Client: Which surface of the HicB family protein from Dyella does this nanobody cover?

Target: MNLWAVMAVGEGFAHLEGTASFELYGVVSAADAHAALDKAIDLAVQRWPEIAQGREGAGAMIHAEEVNEITMTPGMEVDVVDVSWV

Starting binder: DVQLVESGGGLVQPGGSLRLSCAASGFTFSDYTMGWFRQAPGKEREFIGAITSNGFISFYAVSEWGRFTISRDNSKNTLYLQMNSLRPEDTAVYYCAASLDLFGWYAEDYVYWGQGTLVTVSS

Consultant: It covers a strand edge and the neighbouring helices. Numbering each chain sequentially, binder Ser58 in CDR2 and framework Tyr60 pair backbones with target Ala60, Ile62 and Ala64. CDR3 covers the target's hydrophobic Leu37, Ile41 and Ala52, beside its acidic Asp38 and Asp42. All structures and binding changes here are computed, not measured.

Client: Good or bad for binding: Tyr106→Ser?

Consultant: Good, by prediction, so it becomes the current lead. This CDR3 tyrosine touches target Ala33, His34 and Leu37; serine keeps only His34. Binder Trp105 gains packing and a backbone hydrogen bond with target Asp38, so the smaller residue may let the loop settle closer.

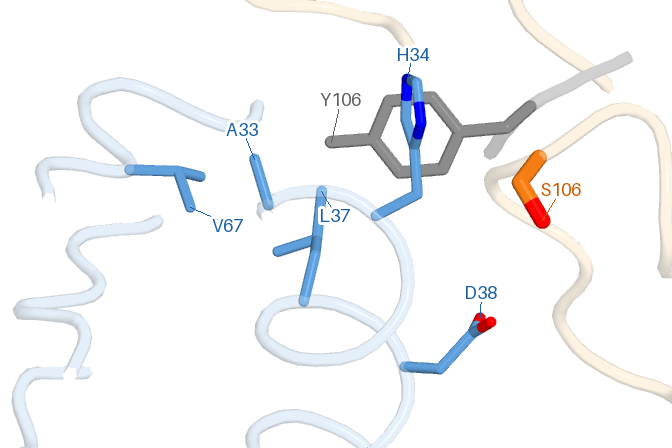
Tyr106→Ser near target Ala33, His34 and Leu37, with the old side chain gray, the new orange and target residues blue. Dashes in these pictures mark polar contacts in a single prediction; a bond that most other predictions lack is treated as absent in the text.

Client: I'm considering ordering Asp101→Lys. Does it bind better or worse than the current lead?

Consultant: Better, in the prediction, and it carries forward. The CDR3 aspartate has no stable partner, whereas lysine forms salt bridges with target Asp38 and Asp42. A positive charge plausibly suits this acidic helix face.

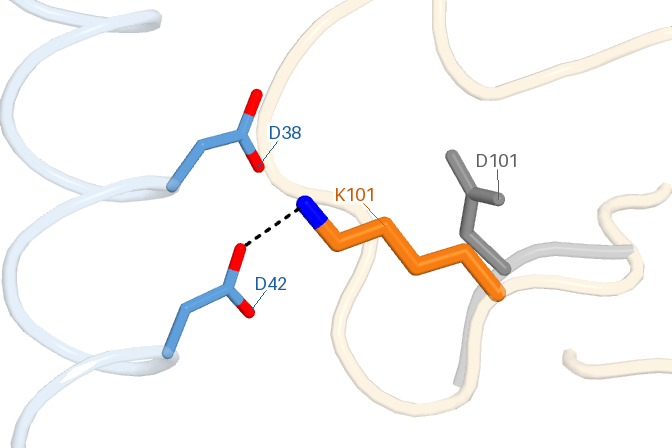
Asp101→Lys beside target Asp38 and Asp42.

Client: Phe59→Val and the current lead bind about equally. True or false?

Consultant: False; predicted binding is far worse. Both side chains touch target Ile62 from CDR2, while binder Phe103 loses target Ile51 in the mutant. The ring may support the surrounding packing in a way valine cannot.

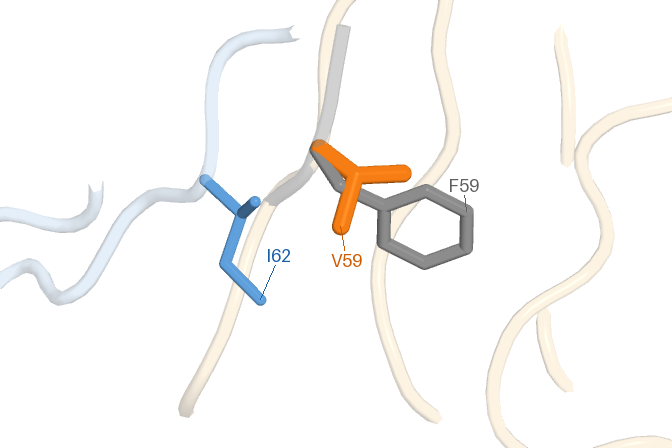
Phe59→Val beside target Ile62.

Client: Is the effect of Trp105→Val on affinity positive, negative or null?

Consultant: Strongly negative, as modelled. This CDR3 tryptophan spans target Leu37, Asp38 and Ile41 on the helix and Ile62 and Ala64 on the strand. The mutant cannot be placed reliably; valine is probably too small to bridge them.

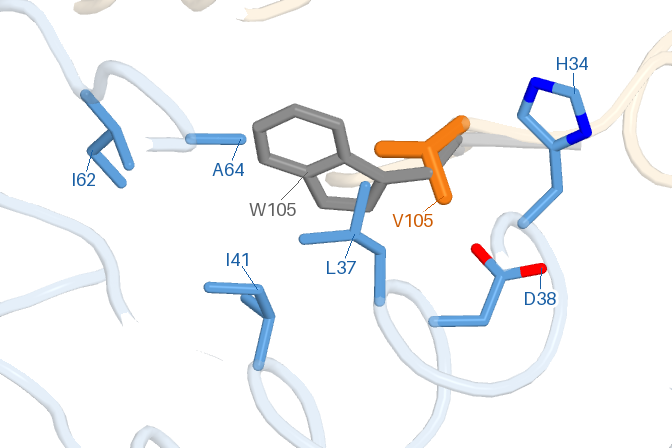
Trp105→Val overlaid on the lead's pose, near target Leu37, Ile41 and Ile62.

Client: Before I order Trp105→Phe, does it hurt binding?

Consultant: Yes, predicted binding suffers. Phenylalanine keeps the helix contacts but loses target Ile62 and Ala64. An aromatic ring seems to preserve part of tryptophan's role.

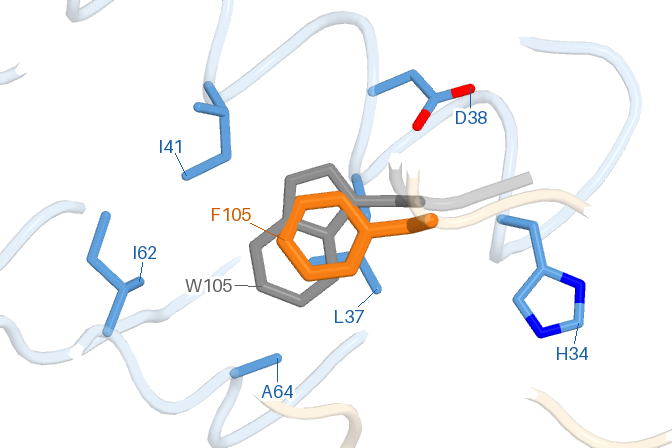
Trp105→Phe among target Leu37, Ile41, Ile62 and Ala64.

Client: Is Phe103→Trp a stronger binder than the current lead?

Consultant: No, it is predicted to be weaker. This CDR3 phenylalanine nestles among target Ile41, Val45, Ile51, Ala52 and Ile62. Tryptophan loses Val45 and Ile51, and binder Lys101 loses its bridge to target Asp42, suggesting that the larger ring fits poorly and shifts the loop.

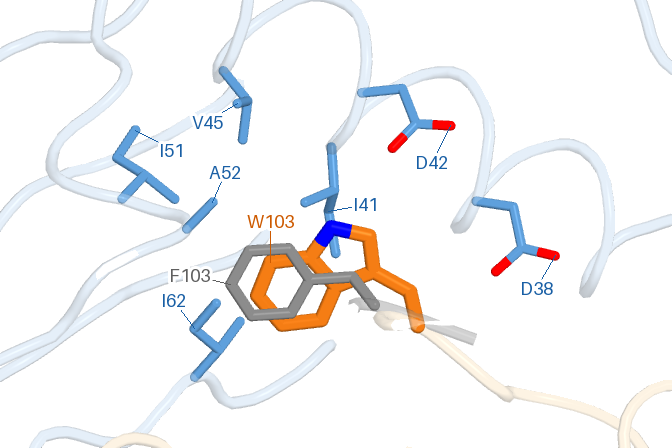
Phe103→Trp among target Ile41, Val45, Ile51 and Ala52.

Client: Is Ile57→Trp good or bad for binding?

Consultant: Very bad, by prediction. From CDR2, isoleucine fits against target Phe13, Ala52, Gln53, Gly54, Ala60 and Ile62. No dependable binding arrangement emerges with tryptophan, which probably overfills that space.

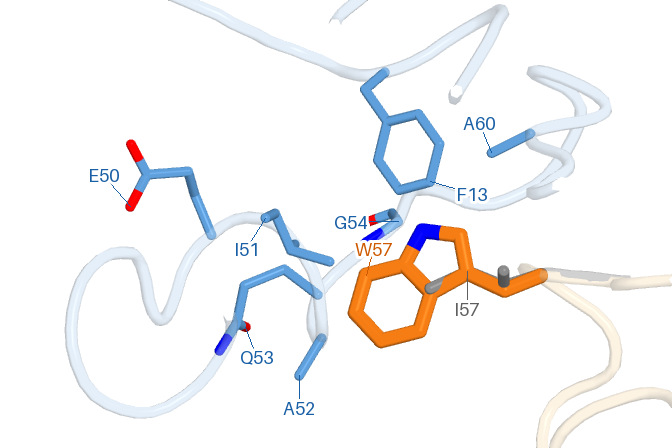
Ile57→Trp overlaid on the lead's pose, near target Phe13, Ala52 and Gly54.

Client: Would Gly104→Arg + Trp105→Ile bind better or worse?

Consultant: Far worse, as computed. Glycine only grazes target Asp38, while tryptophan links helix and strand, and the mutant's placement is uncertain. Losing the ring could suffice, given the valine result, but arginine's share is unknown.

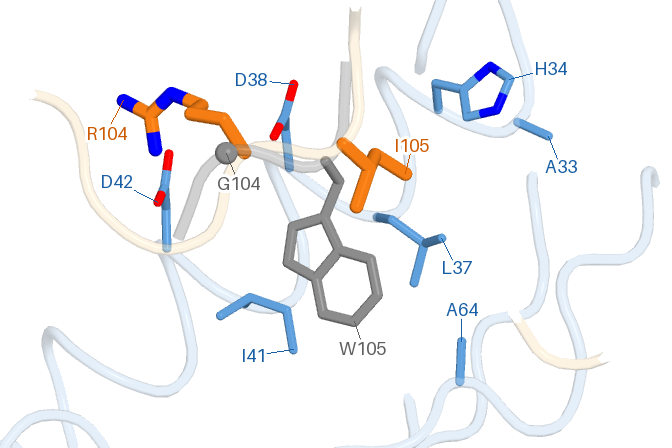
Gly104→Arg + Trp105→Ile overlaid on the lead's pose, near target Leu37, Asp38 and Ile41.

Client: True or false: Trp105→Tyr binds about as well as the current lead?

Consultant: True, in the prediction, and the lead keeps tryptophan. Tyrosine holds target Leu37, Asp38 and Ile41 but loses Ile62 and Ala64, just as phenylalanine does. Those strand contacts therefore seem dispensable, and the contacts don't clearly explain why tyrosine fares better.

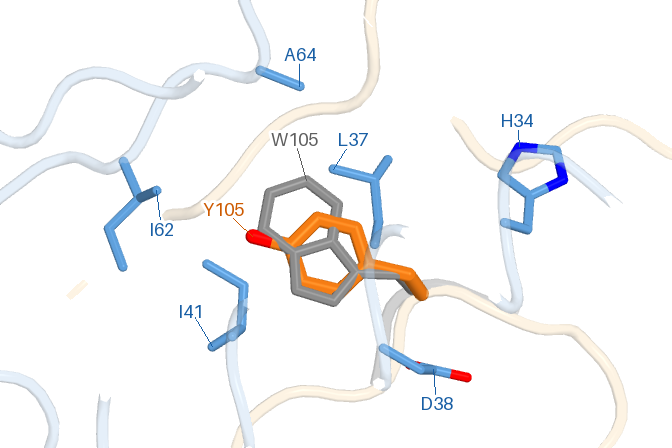
Trp105→Tyr beside target Leu37, Asp38 and Ile41.

Client: Is Gly104→Lys positive, negative or null for affinity?

Consultant: The predicted effect is strongly negative. Where glycine barely reaches the target, lysine lies against its Asp38 and bridges to its Asp42. However, binder Lys101 loses both salt bridges, so the lysines may compete for the same acids.

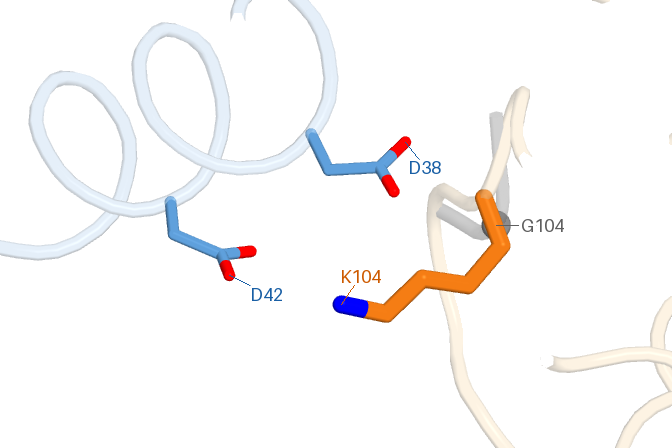
Gly104→Lys beside target Asp38 and Asp42.

Client: Before Phe56→Asp + Asp109→Phe goes on my order sheet, does it hurt?

Consultant: No, it is modelled as essentially neutral, and the lead stands. In CDR2, Phe56 covers target Gly54, Arg55 and Glu56; aspartate keeps Arg55 and adds a backbone bond to Ala60. In CDR3, Phe109 replaces a like-charge encounter with target Asp38 by packing, though binder Lys101 loses its bridge there. Gains and losses may cancel.

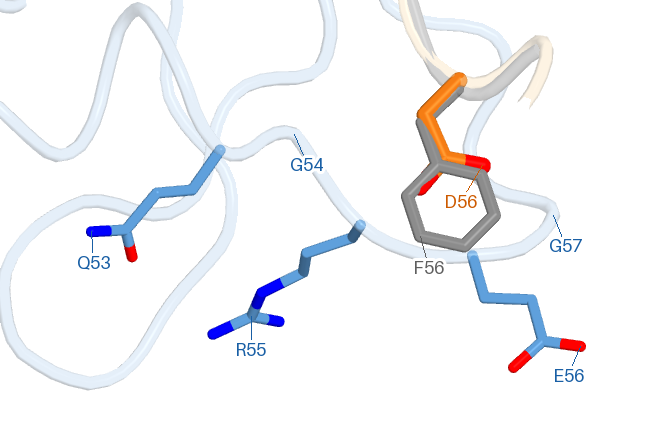
Phe56→Asp beside target Gly54, Arg55 and Glu56.

Client: Is Gly104→Ala + Asp109→Asn stronger than the current lead?

Consultant: Yes, it is predicted stronger, and both substitutions carry forward. Alanine, like glycine, only brushes target Asp38. Asparagine removes a negative charge near that residue and hydrogen-bonds to it, while binder Lys101 trades its Asp38 bridge for packing. Relieved repulsion is plausible, but neither substitution can be credited alone.

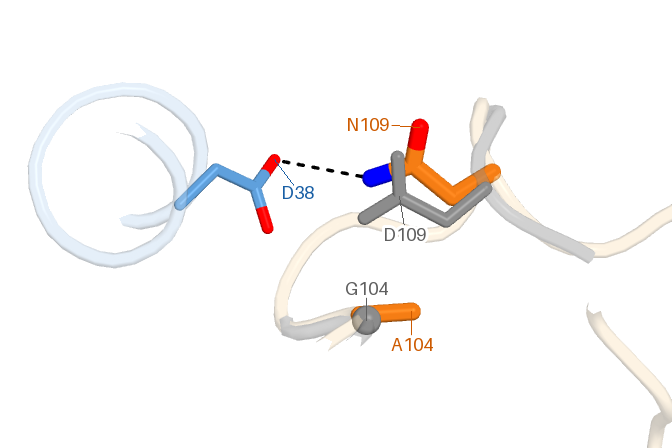
Gly104→Ala + Asp109→Asn beside target Asp38.

Client: Good or bad: Phe59→Asn + Ala104→Gly?

Consultant: Very bad, as modelled. In the lead, Phe59 rests on target Ile62 and Ala104 skims target Asp38; the mutant has no trustworthy pose. Replacing the hydrophobic ring is a likely cause, though the two effects aren't separated.

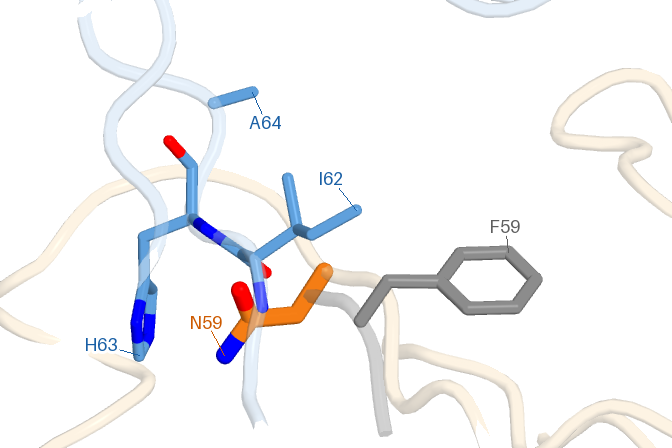
Phe59→Asn overlaid on the lead's pose, near target Ile62, His63 and Ala64.

Client: What is the effect of Phe103→Val: positive, negative or null?

Consultant: Sharply negative, by prediction. Valine keeps target Ile41 but loses Val45, Ile51, Ala52 and Ile62. Being hydrophobic apparently isn't enough without the ring's reach.

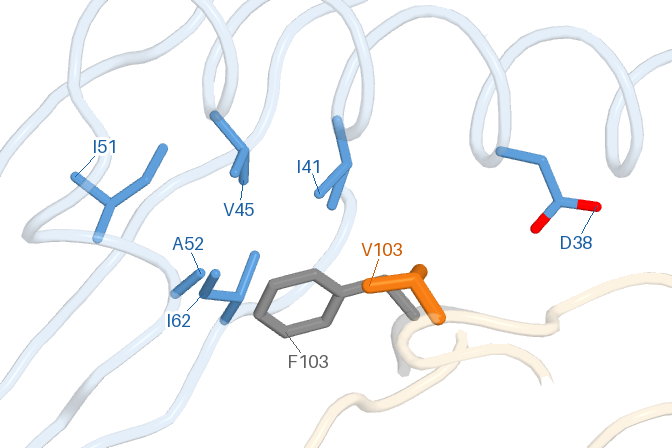
Phe103→Val among target Ile41, Val45, Ile51 and Ile62.

Client: If I order Asn109→His, does binding suffer?

Consultant: Yes, it is expected to suffer greatly. Asparagine hydrogen-bonds to target Asp38, whereas the histidine mutant cannot be positioned with confidence. Ring bulk alone is a doubtful explanation, since phenylalanine is tolerated here in an earlier pair, so the cause remains unclear.

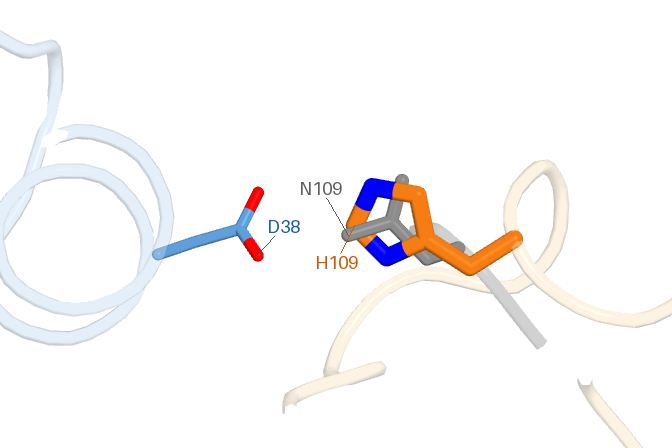
Asn109→His overlaid on the lead's pose, near target Asp38.

Client: Does Phe103→Ala make a stronger binder?

Consultant: No, a far weaker one, as computed. Of the ring's target partners, only Ile41 remains. As with valine, the hydrophobic pocket is probably left largely empty, and new hydrogen bonds from binder Ser106 to target Ala35 and Asp38 don't compensate.

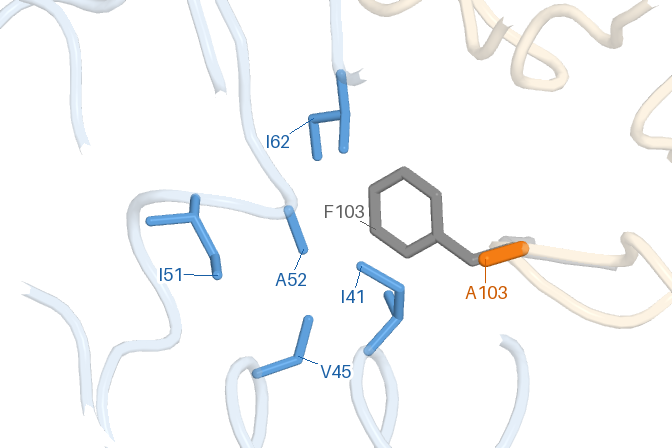
Phe103→Ala among target Ile41, Val45, Ile51 and Ala52.

Client: On the current lead, is Phe59→Val good or bad?

Consultant: Very bad again, in the prediction. Valine still meets target Ile62, but binder Phe47, Tyr60 and Lys101 lose their packing against target His34, His63 and Asp38, respectively. In both backgrounds, the ring seems to brace the wider interface.

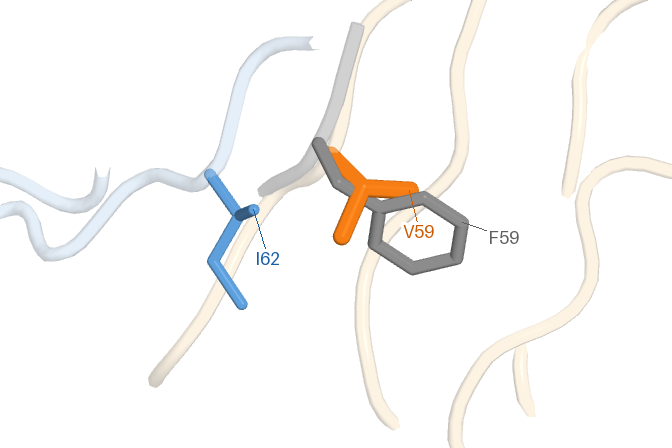
Phe59→Val next to target Ile62.

Client: Which design comes out best overall?

Consultant: The one carrying Asp101→Lys + Gly104→Ala + Tyr106→Ser + Asp109→Asn, which is predicted to bind far better than the start.

Its sequence: DVQLVESGGGLVQPGGSLRLSCAASGFTFSDYTMGWFRQAPGKEREFIGAITSNGFISFYAVSEWGRFTISRDNSKNTLYLQMNSLRPEDTAVYYCAASLKLFAWSAENYVYWGQGTLVTVSS

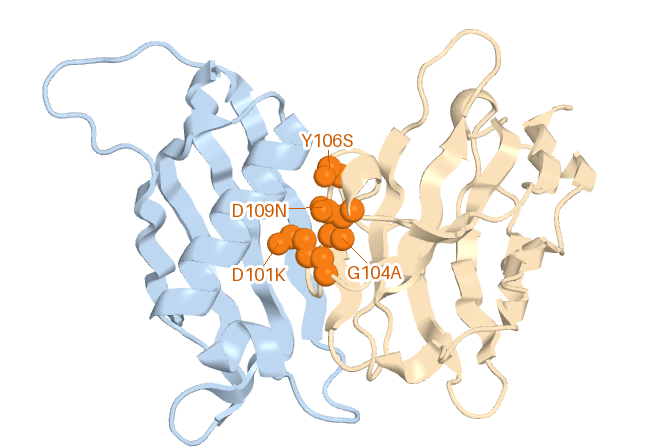
The final complex, target pale blue and binder pale orange, with side chains that differ from the start as orange spheres.

Client: So what does this target want from a binder?

Consultant: The predictions favor a closely fitted hydrophobic core beside the backbone pairing of binder Ser58 and Tyr60. On the binder, that means Ile57, Phe59, Phe103 and tryptophan or tyrosine at 105. Facing the target's acidic helix, they favor Lys101, a small Ser106, and Ala104 together with neutral Asn109.

They argue against shrinking the binder's rings at 59, 103 or 105 to small side chains, putting tryptophan at 57 or 103, adding a long positive side chain at 104, or placing histidine at 109.